Designing a nanobody against a DUF5655 domain-containing protein

How does a binder cover a surface where greasy and charged side chains lie side by side? That is the problem posed by this site on a DUF5655 domain-containing protein from Bacteroidota. Its strands display phenylalanines and leucines among lysines, an arginine and polar groups, which give up favorable contacts with water when buried.

The target sequence is: MWTCPSCNRTFRNTNQMHTCKKVDMESFFLRRPPHFRGLYELIKKKTEMFGDFREEAVPPDVVFFKTKSTFLAVKIKKKWIDIQFFLDHLEDVPPVKKHLQTSKRRIAHLVSVDCEEDIDRQLMDWIKASYELISGA

The starting nanobody is: QVQLVESGGGLVQAGDSLRLSCAASGRTFSIFWMGWFRQAPGKERERVASIFIEDGSTDYADSVKGRFTISRDNAKRTLYLQMNTLKPEDTAVYYCAALDWNFNFYWGQGTQVTVSS

A model of the two together, with the target as the first chain:
């Protein structure tokens, strides 16, 4: 565990690559259920345990988590949070809402969450697999 | 809100080369993937080549691997397909496609490629 001296956030690896500047996301959560910020922070905290990545917030409502490229897209919608990730195989099972075969070895998947229980071991395993696939780890 | 316009198709002889272009316009900032598809008469539309915008990762159908090259000019927002060593079985309408982070799929109008023997 390493705490960045500039932004005071904690990461798995010493000098872990991250977006050190605070991302202004206040408008993303405007007119959203109050607990959505907590859901976002929980996803981010758990994802930070996998290794280095950069966070890029794009108004009005999407945050990209990146290594070489985006491994996770997080959209803060009115009634749920959409989470998009890549797997090298198809997972056509609940809670996967949509999938698209973008290449032989990258299949885009979409899951929606609206409570902490939706951020379960299965979802975090999928996000970890996307991280490893996109990072080449 | 994304428009794709293909060009560069035509009639050529077996062994010739062609370069297809696809100009993208509109709200292209959210596009993360682009590709070329083709549809021969009486056959289903098939993916030919694709590219991920962020890392340049490419994928090719086995039937065109080694002969076709997909590339992109980010400054011109243009996708290319260089088609070398063309065969009669490459005859098809070729379509440009794009995918955004909202799972919206966009298609161009298509450009005809005809390869005579």
């Amino acid at each position: 565990m390493w705490t960045c001296p500039s932004c005071n956030r904690t990461f798995r690896n010493t000098n872990q690559m991250h977006t050190c500047k605070k991302v202004d996301m206040e408008s993303f959560f405007l007119r959203r259920p109050p607990h959505f910020r907590g859901l976002y922070e929980l996803i981010k905290k758990k994802t930070e345990m996998f290794g280095d990545f950069r966070e890029e917030a794009v108004p009005p409502d999407v945050v990209f988590f990146k290594t070489k490229s985006t491994f996770l897209a997080v959209k803060i919608k009115k009634k749920w949070i959409d989470i998009q990730f890549f797997l090298d195989h198809l997972e056509d099972v609940p809670p996967v809402k949509k999938h698209l075969q973008t290449s032989k070895r990258r299949i885009a998947h979409l899951v929606s969450v609206d409570c902490e229980e939706d951020i379960d071991r299965q979802l975090m395993d999928w996000i970890k697999a996307s991280y490893e696939l996109i990072s080449g780890a | 809100q994304v428009q794709l316009v293909e060009s560069g198709g035509g009639l050529v002889q077996a062994g010739d080369s062609l370069r297809l272009s696809c100009a993208a316009s509109g709200r292209t900032f959210s596009i993360f993937w682009m590709g070329w598809f083709r549809q021969a008469p009486g056959k289903e539309r098939e993916r030919v080549a694709s590219i991920f915008i962020e890392d340049g990762s490419t994928d090719y159908a086995d039937s065109v691997k080694g002969r076709f090259t997909i590339s992109r000019d980010n400054a011109k927002r243009t996708l290319y397909l260089q088609m070398n060593t063309l065969k009669p079985e490459d005859t098809a309408v070729y379509y440009c496609a794009a995918l955004d982070w909202n799972f919206n799929f966009y298609w161009g109008q298509g450009t005809q490629v005809t390869v005579s023997s």

Residues are numbered sequentially along each chain, not by an antibody scheme. All structures and binding outcomes here are computed predictions, not measurements. Each round makes one or more swaps in the reference, the best design so far, and is judged against it.

What is the verdict on I53L with D55E? Beneficial, the prediction says, and the pair becomes part of the reference. Both sit in the binder's CDR2 loop. Position 53 has no lasting contact with the target before or after. E55 keeps aspartate's salt bridge to target R106 and still lies against target S69, though the hydrogen bond to that serine goes. These contacts don't explain the gain, and neither swap can take the credit alone.

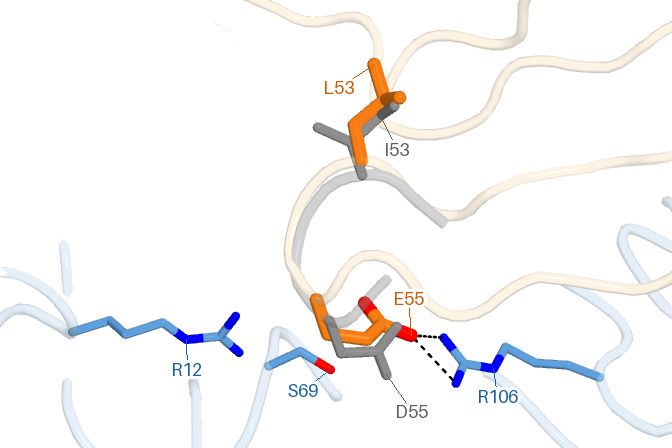
I53L and D55E, with old side chains in gray, new ones in orange, and target residues R12, S69 and R106 in blue. Throughout, dashed lines are the polar contacts of just the one model drawn; the text goes by what most predictions agree on, which may be fewer bonds.

Does E54W damage binding to the target? It does; predicted binding suffers badly. In CDR2, E54 forms a salt bridge with target K66 and hydrogen bonds to the backbone and side chain of target T70. Tryptophan instead lies against target M17, H18, V58 and F64. Binder E55 picks up the bonds to T70, but binder F32, Y60 and W101 each lose contacts. A large neutral ring seems a poor substitute for a carboxylate in this polar spot.

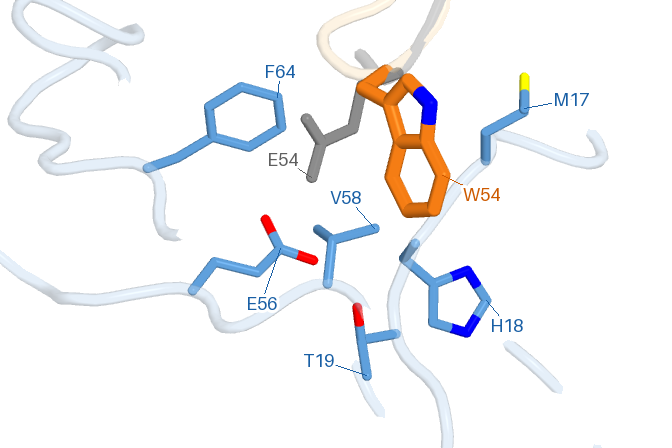
E54W near target M17, H18, V58 and F64, with the old binder laid onto the new pose.

Does W33D make this a better binder? No, it is predicted to be a much worse one. W33, in CDR1, rests on target T102 and hydrogen bonds to its backbone. Aspartate still touches T102 but loses the bond, and the binder shifts, breaking hydrogen bonds to target K104 and K75. The indole's bulk and hydrogen bond donor may both help seat the binder on this strand.

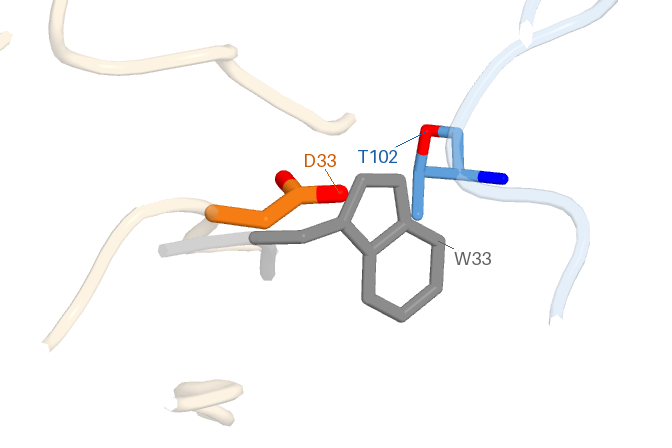
W33D beside target T102.

And the verdict on F52Y with D59Y? Strongly detrimental to predicted binding. In the reference's CDR2, F52 nestles against target F86, T102 and R106, while D59 meets target S103 and K104 and hydrogen bonds to the K104 backbone. The variant cannot be placed reliably on the target, so its contacts are unknown and the blame can't be divided.

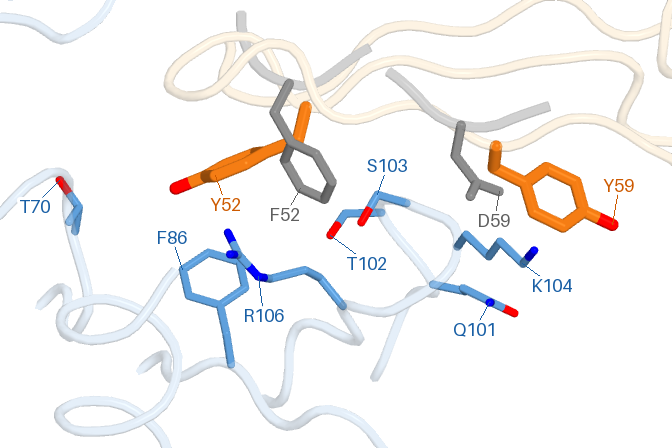
F52Y and D59Y, with target F86, T102, S103, K104 and R106.

Do E54P and D59S together harm binding? They do; the computed loss is large. The pair removes the carboxylates that engage target K66 and T70 on one side and the target K104 backbone on the other. Proline may also constrain CDR2, but with no trustworthy model of the complex, the cause stays uncertain.

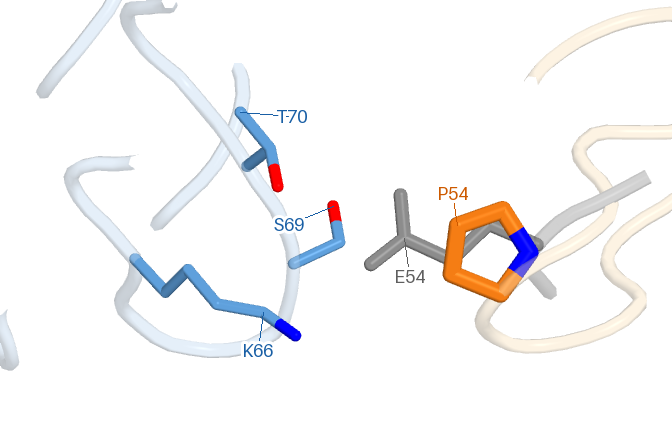
E54P beside target K66, S69 and T70.

Does E54A with D59N give a better binder? No, a far worse one is predicted, again without a dependable binding geometry. Alanine cannot pair with target K66, and asparagine keeps roughly aspartate's shape but drops its charge. Losing acids beside the target's lysines is a plausible cause, though this round doesn't separate the swaps.

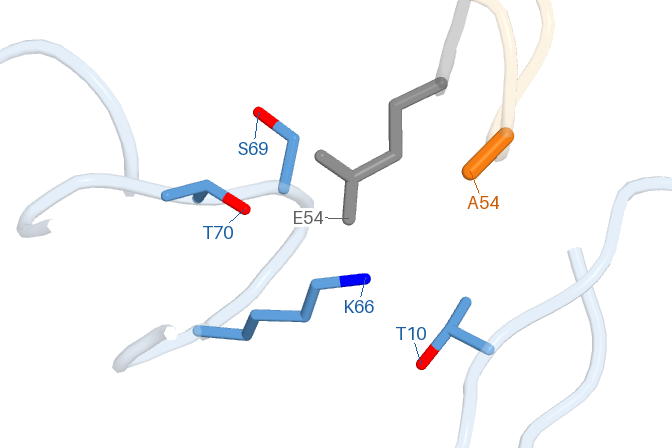
E54A with target T10, K66, S69 and T70.

How does W101H fare? It is highly detrimental in the model. The tryptophan in CDR3 spreads across target F64, T70, A73, Q84 and F86. Histidine reaches only F64, and a new contact between binder F32 and target Q84 doesn't make up the difference. The smaller, more polar ring probably leaves too much of this partly aromatic patch uncovered.

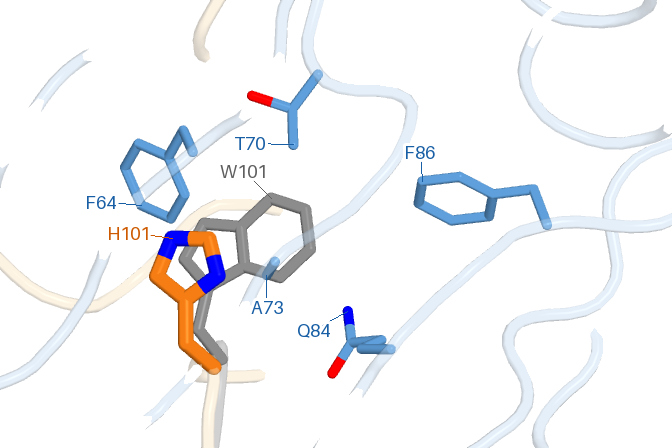
W101H among target F64, T70, A73, Q84 and F86.

Does W33S hurt binding? It does; predicted binding falls sharply. Serine only grazes target T102 and lacks tryptophan's hydrogen bond to its backbone. Binder F32 and L99 move into contact with T102 without rescuing the design. As with aspartate, a short polar side chain seems unable to do the indole's job.

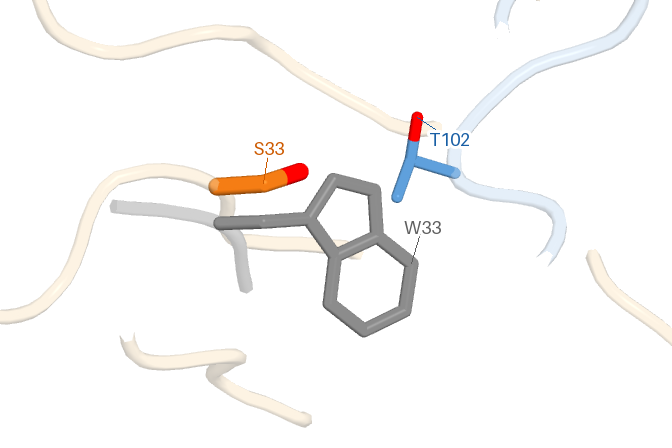
W33S next to target T102.

Is the binder better with D59I? No, it is expected to be far worse, and it finds no convincing placement on the target. This time position 59 changes alone. Isoleucine's side chain can neither hydrogen bond to the backbone of target K104 nor complement the nearby positive charge, which may be why it fares so poorly.

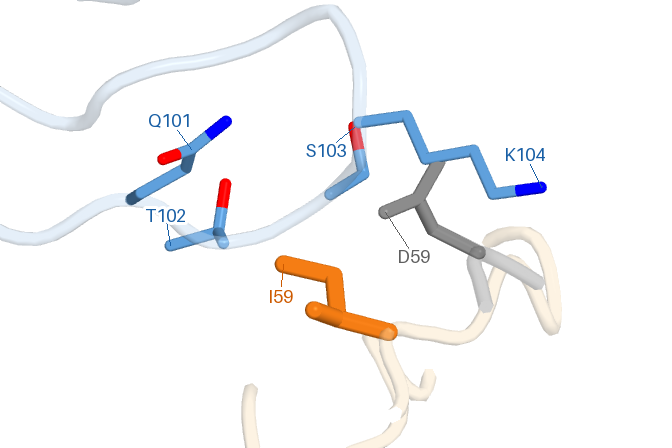
D59I alongside target Q101, T102, S103 and K104.

What is the verdict on F32Y? Beneficial for predicted binding, so Y32 joins the reference. This CDR1 ring keeps its contact with target F86 and adds a hydrogen bond to target Q84. The backbone of binder W101 now bonds to Q84 too. Tyrosine appears to suit a spot where an aromatic ring and an amide sit together, since it offers a partner to each.

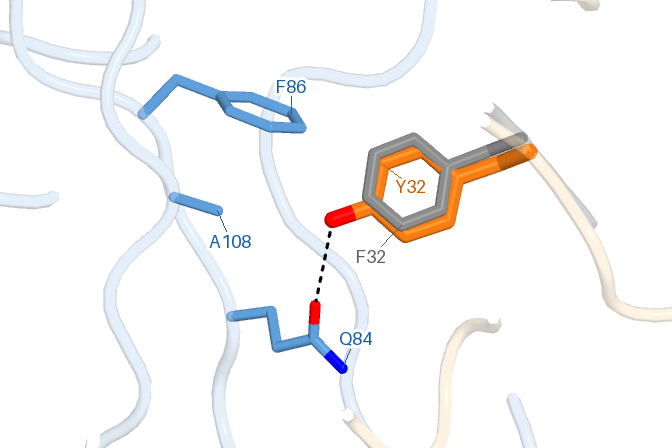
F32Y with target Q84, F86 and A108.

Do F52W and E55L damage binding? They do, severely, according to the prediction. W52 still meets target F86 and R106 but loses phenylalanine's contact with target T102. L55 leans on target K68 and S69, giving up the salt bridge to R106. Either the bulkier ring or the missing charge could be responsible.

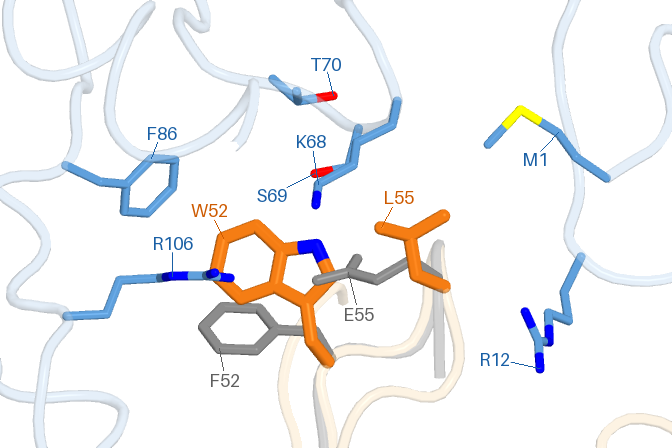
F52W and E55L near target K68, S69, F86 and R106, with the old binder laid onto the new pose.

Does D59W improve the binder? No, it comes out much worse in the calculation, with no reliable bound arrangement. Like isoleucine, tryptophan puts a hydrophobic group where a small acid met the target's S103 and K104. Every replacement tried here, alone or paired, is consistent with a need for aspartate's compact carboxylate.

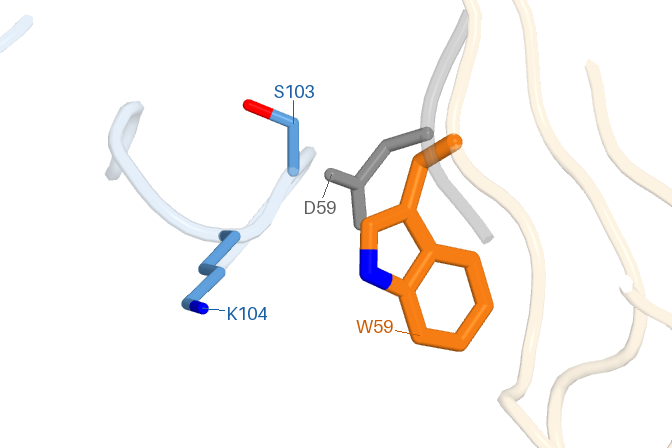
D59W beside target S103 and K104.

How does D100L turn out? Very detrimental to modelled binding. Binder D100, in CDR3, only brushes target Q84, and leucine makes no persistent contact, so direct contacts hardly explain the drop. However, nearby binder N102 loses its hydrogen bond to target K75, hinting that the aspartate helps hold the loop in shape.

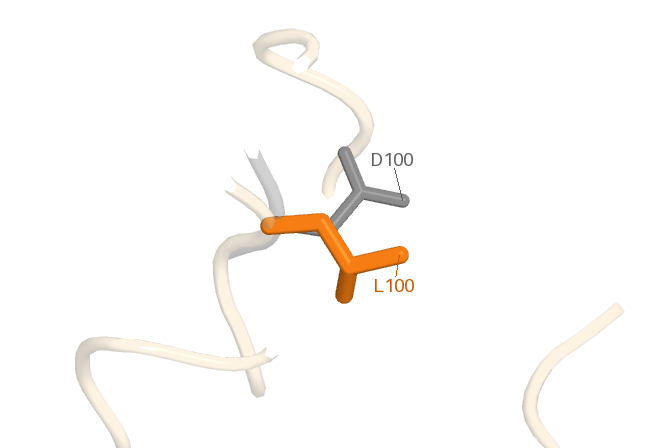
D100L, with no target residue close enough to be drawn.

Does S50R weaken binding? It does; the predicted damage is heavy. Binder S50, in CDR2, hydrogen bonds to the backbone of target T102. Arginine may be too long for that space, and it brings positive charge toward target K104 and R106. The variant's placement is too uncertain to confirm either idea.

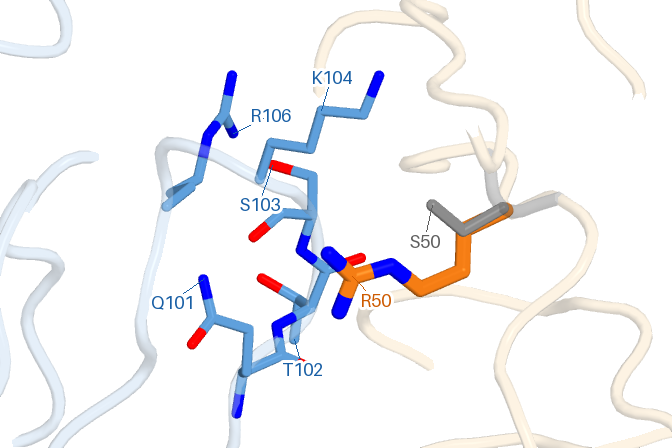
S50R near target T102, S103, K104 and R106, with the variant laid onto the earlier design's pose.

Does F105L make a better binder? Yes, it is predicted to, and the swap is carried into the reference. Both phenylalanine and leucine at this CDR3 position rest against target L100, but afterward binder W33 reaches that target leucine as well. The smaller side chain may preserve the hydrophobic contact while letting its neighbors settle closer.

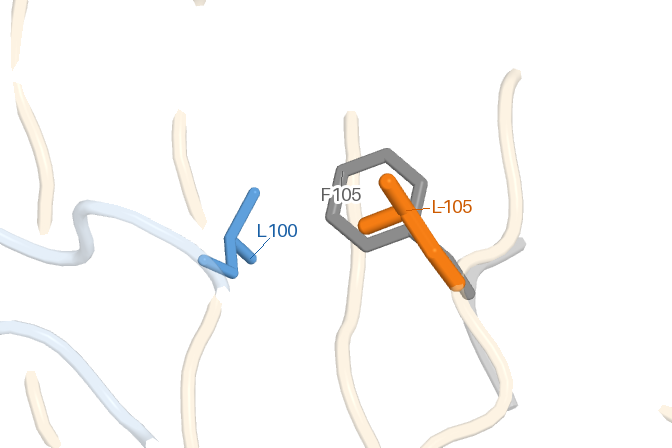
F105L next to target L100.

What about F103I with L105S? The computed verdict is strongly detrimental. In CDR3, F103 covers target Q84, K98, H99, L100, A108, H109 and L110. Isoleucine lets go of H99 and L100, while binder S105 and W33 also lose touch with L100. New hydrogen bonds form to target D82 and K98 as others to Q84 and K75 break. Uncovering the target leucine is a likely cost, though neither swap is tested alone.

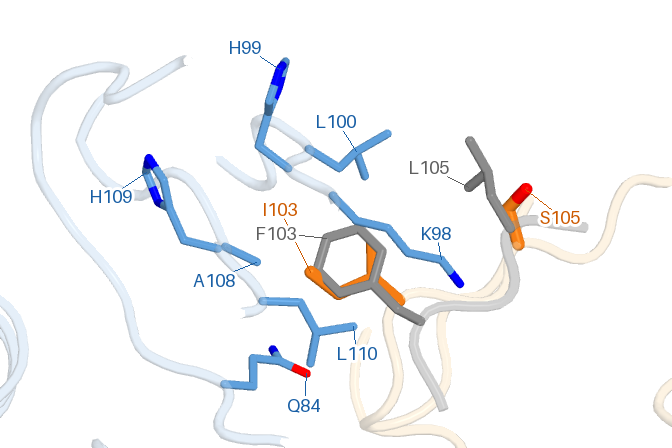
F103I and L105S with target Q84, K98, H99, L100, A108, H109 and L110.

Is E54N harmful to binding? It is; predicted binding drops steeply. Asparagine only skims target K66, losing the salt bridge and the hydrogen bonds to target T70, and binder E55 comes away from target S69. Together with the other swaps at position 54, this suggests that polarity is not enough, and that glutamate's charge, reach or both are needed.

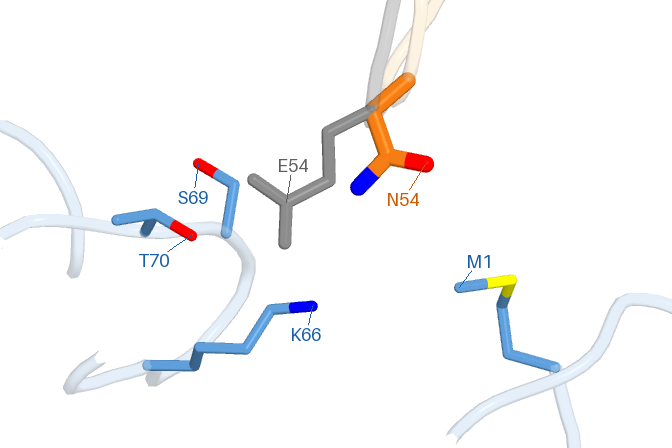
E54N near target M1, K66, S69 and T70.

Does Y32I make this a better binder? No, the model makes it a far worse one. Isoleucine loses tyrosine's contact with target F86 and its hydrogen bond to target Q84, which it now scarcely reaches. Binder W101 also loses its F86 contact and its bond to Q84, so the tyrosine probably supports that tryptophan as well as making contacts of its own.

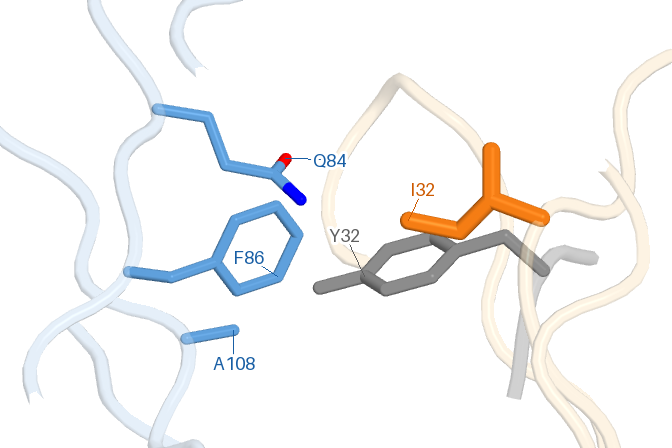
Y32I with target Q84, F86 and A108.

The best design overall carries F32Y, I53L, D55E and F105L. It is predicted to bind far better than the starting nanobody, and its interface is modelled with confidence.

Its sequence is: QVQLVESGGGLVQAGDSLRLSCAASGRTFSIYWMGWFRQAPGKERERVASIFLEEGSTDYADSVKGRFTISRDNAKRTLYLQMNTLKPEDTAVYYCAALDWNFNLYWGQGTQVTVSS

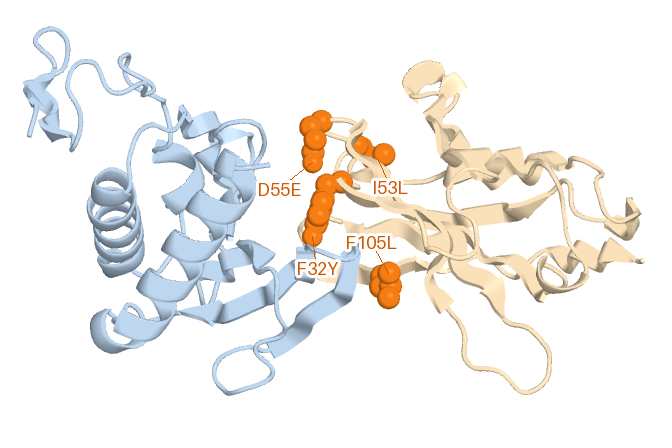
The whole final complex, with the target in pale blue, the binder in pale orange and the side chains changed from the start as orange spheres.

So what does this target want? Over its strands, the predictions favor broad hydrophobic cover with well-placed hydrogen bonds. Binder W101 supplies a large ring across target F64 and F86, while binder Y32 pairs a ring for F86 with a hydroxyl for target Q84. Binder W33, F52 and the small S50 gather around target T102. Target L100 is covered by binder W33, L99, F103 and L105, with leucine preferred to phenylalanine at that last position.

Around the charged edges, the predictions favor acids: binder E54 for target K66 and T70, binder E55 for target R106, and binder D59 and D62 for target K104. They also favor keeping binder D100, despite its faint contact. The changes to avoid in the binder are neutralizing positions 54, 59 or 100, shrinking or removing the rings at 32, 33 and 101, putting a long positive side chain at 50, and trimming 103 and 105 together.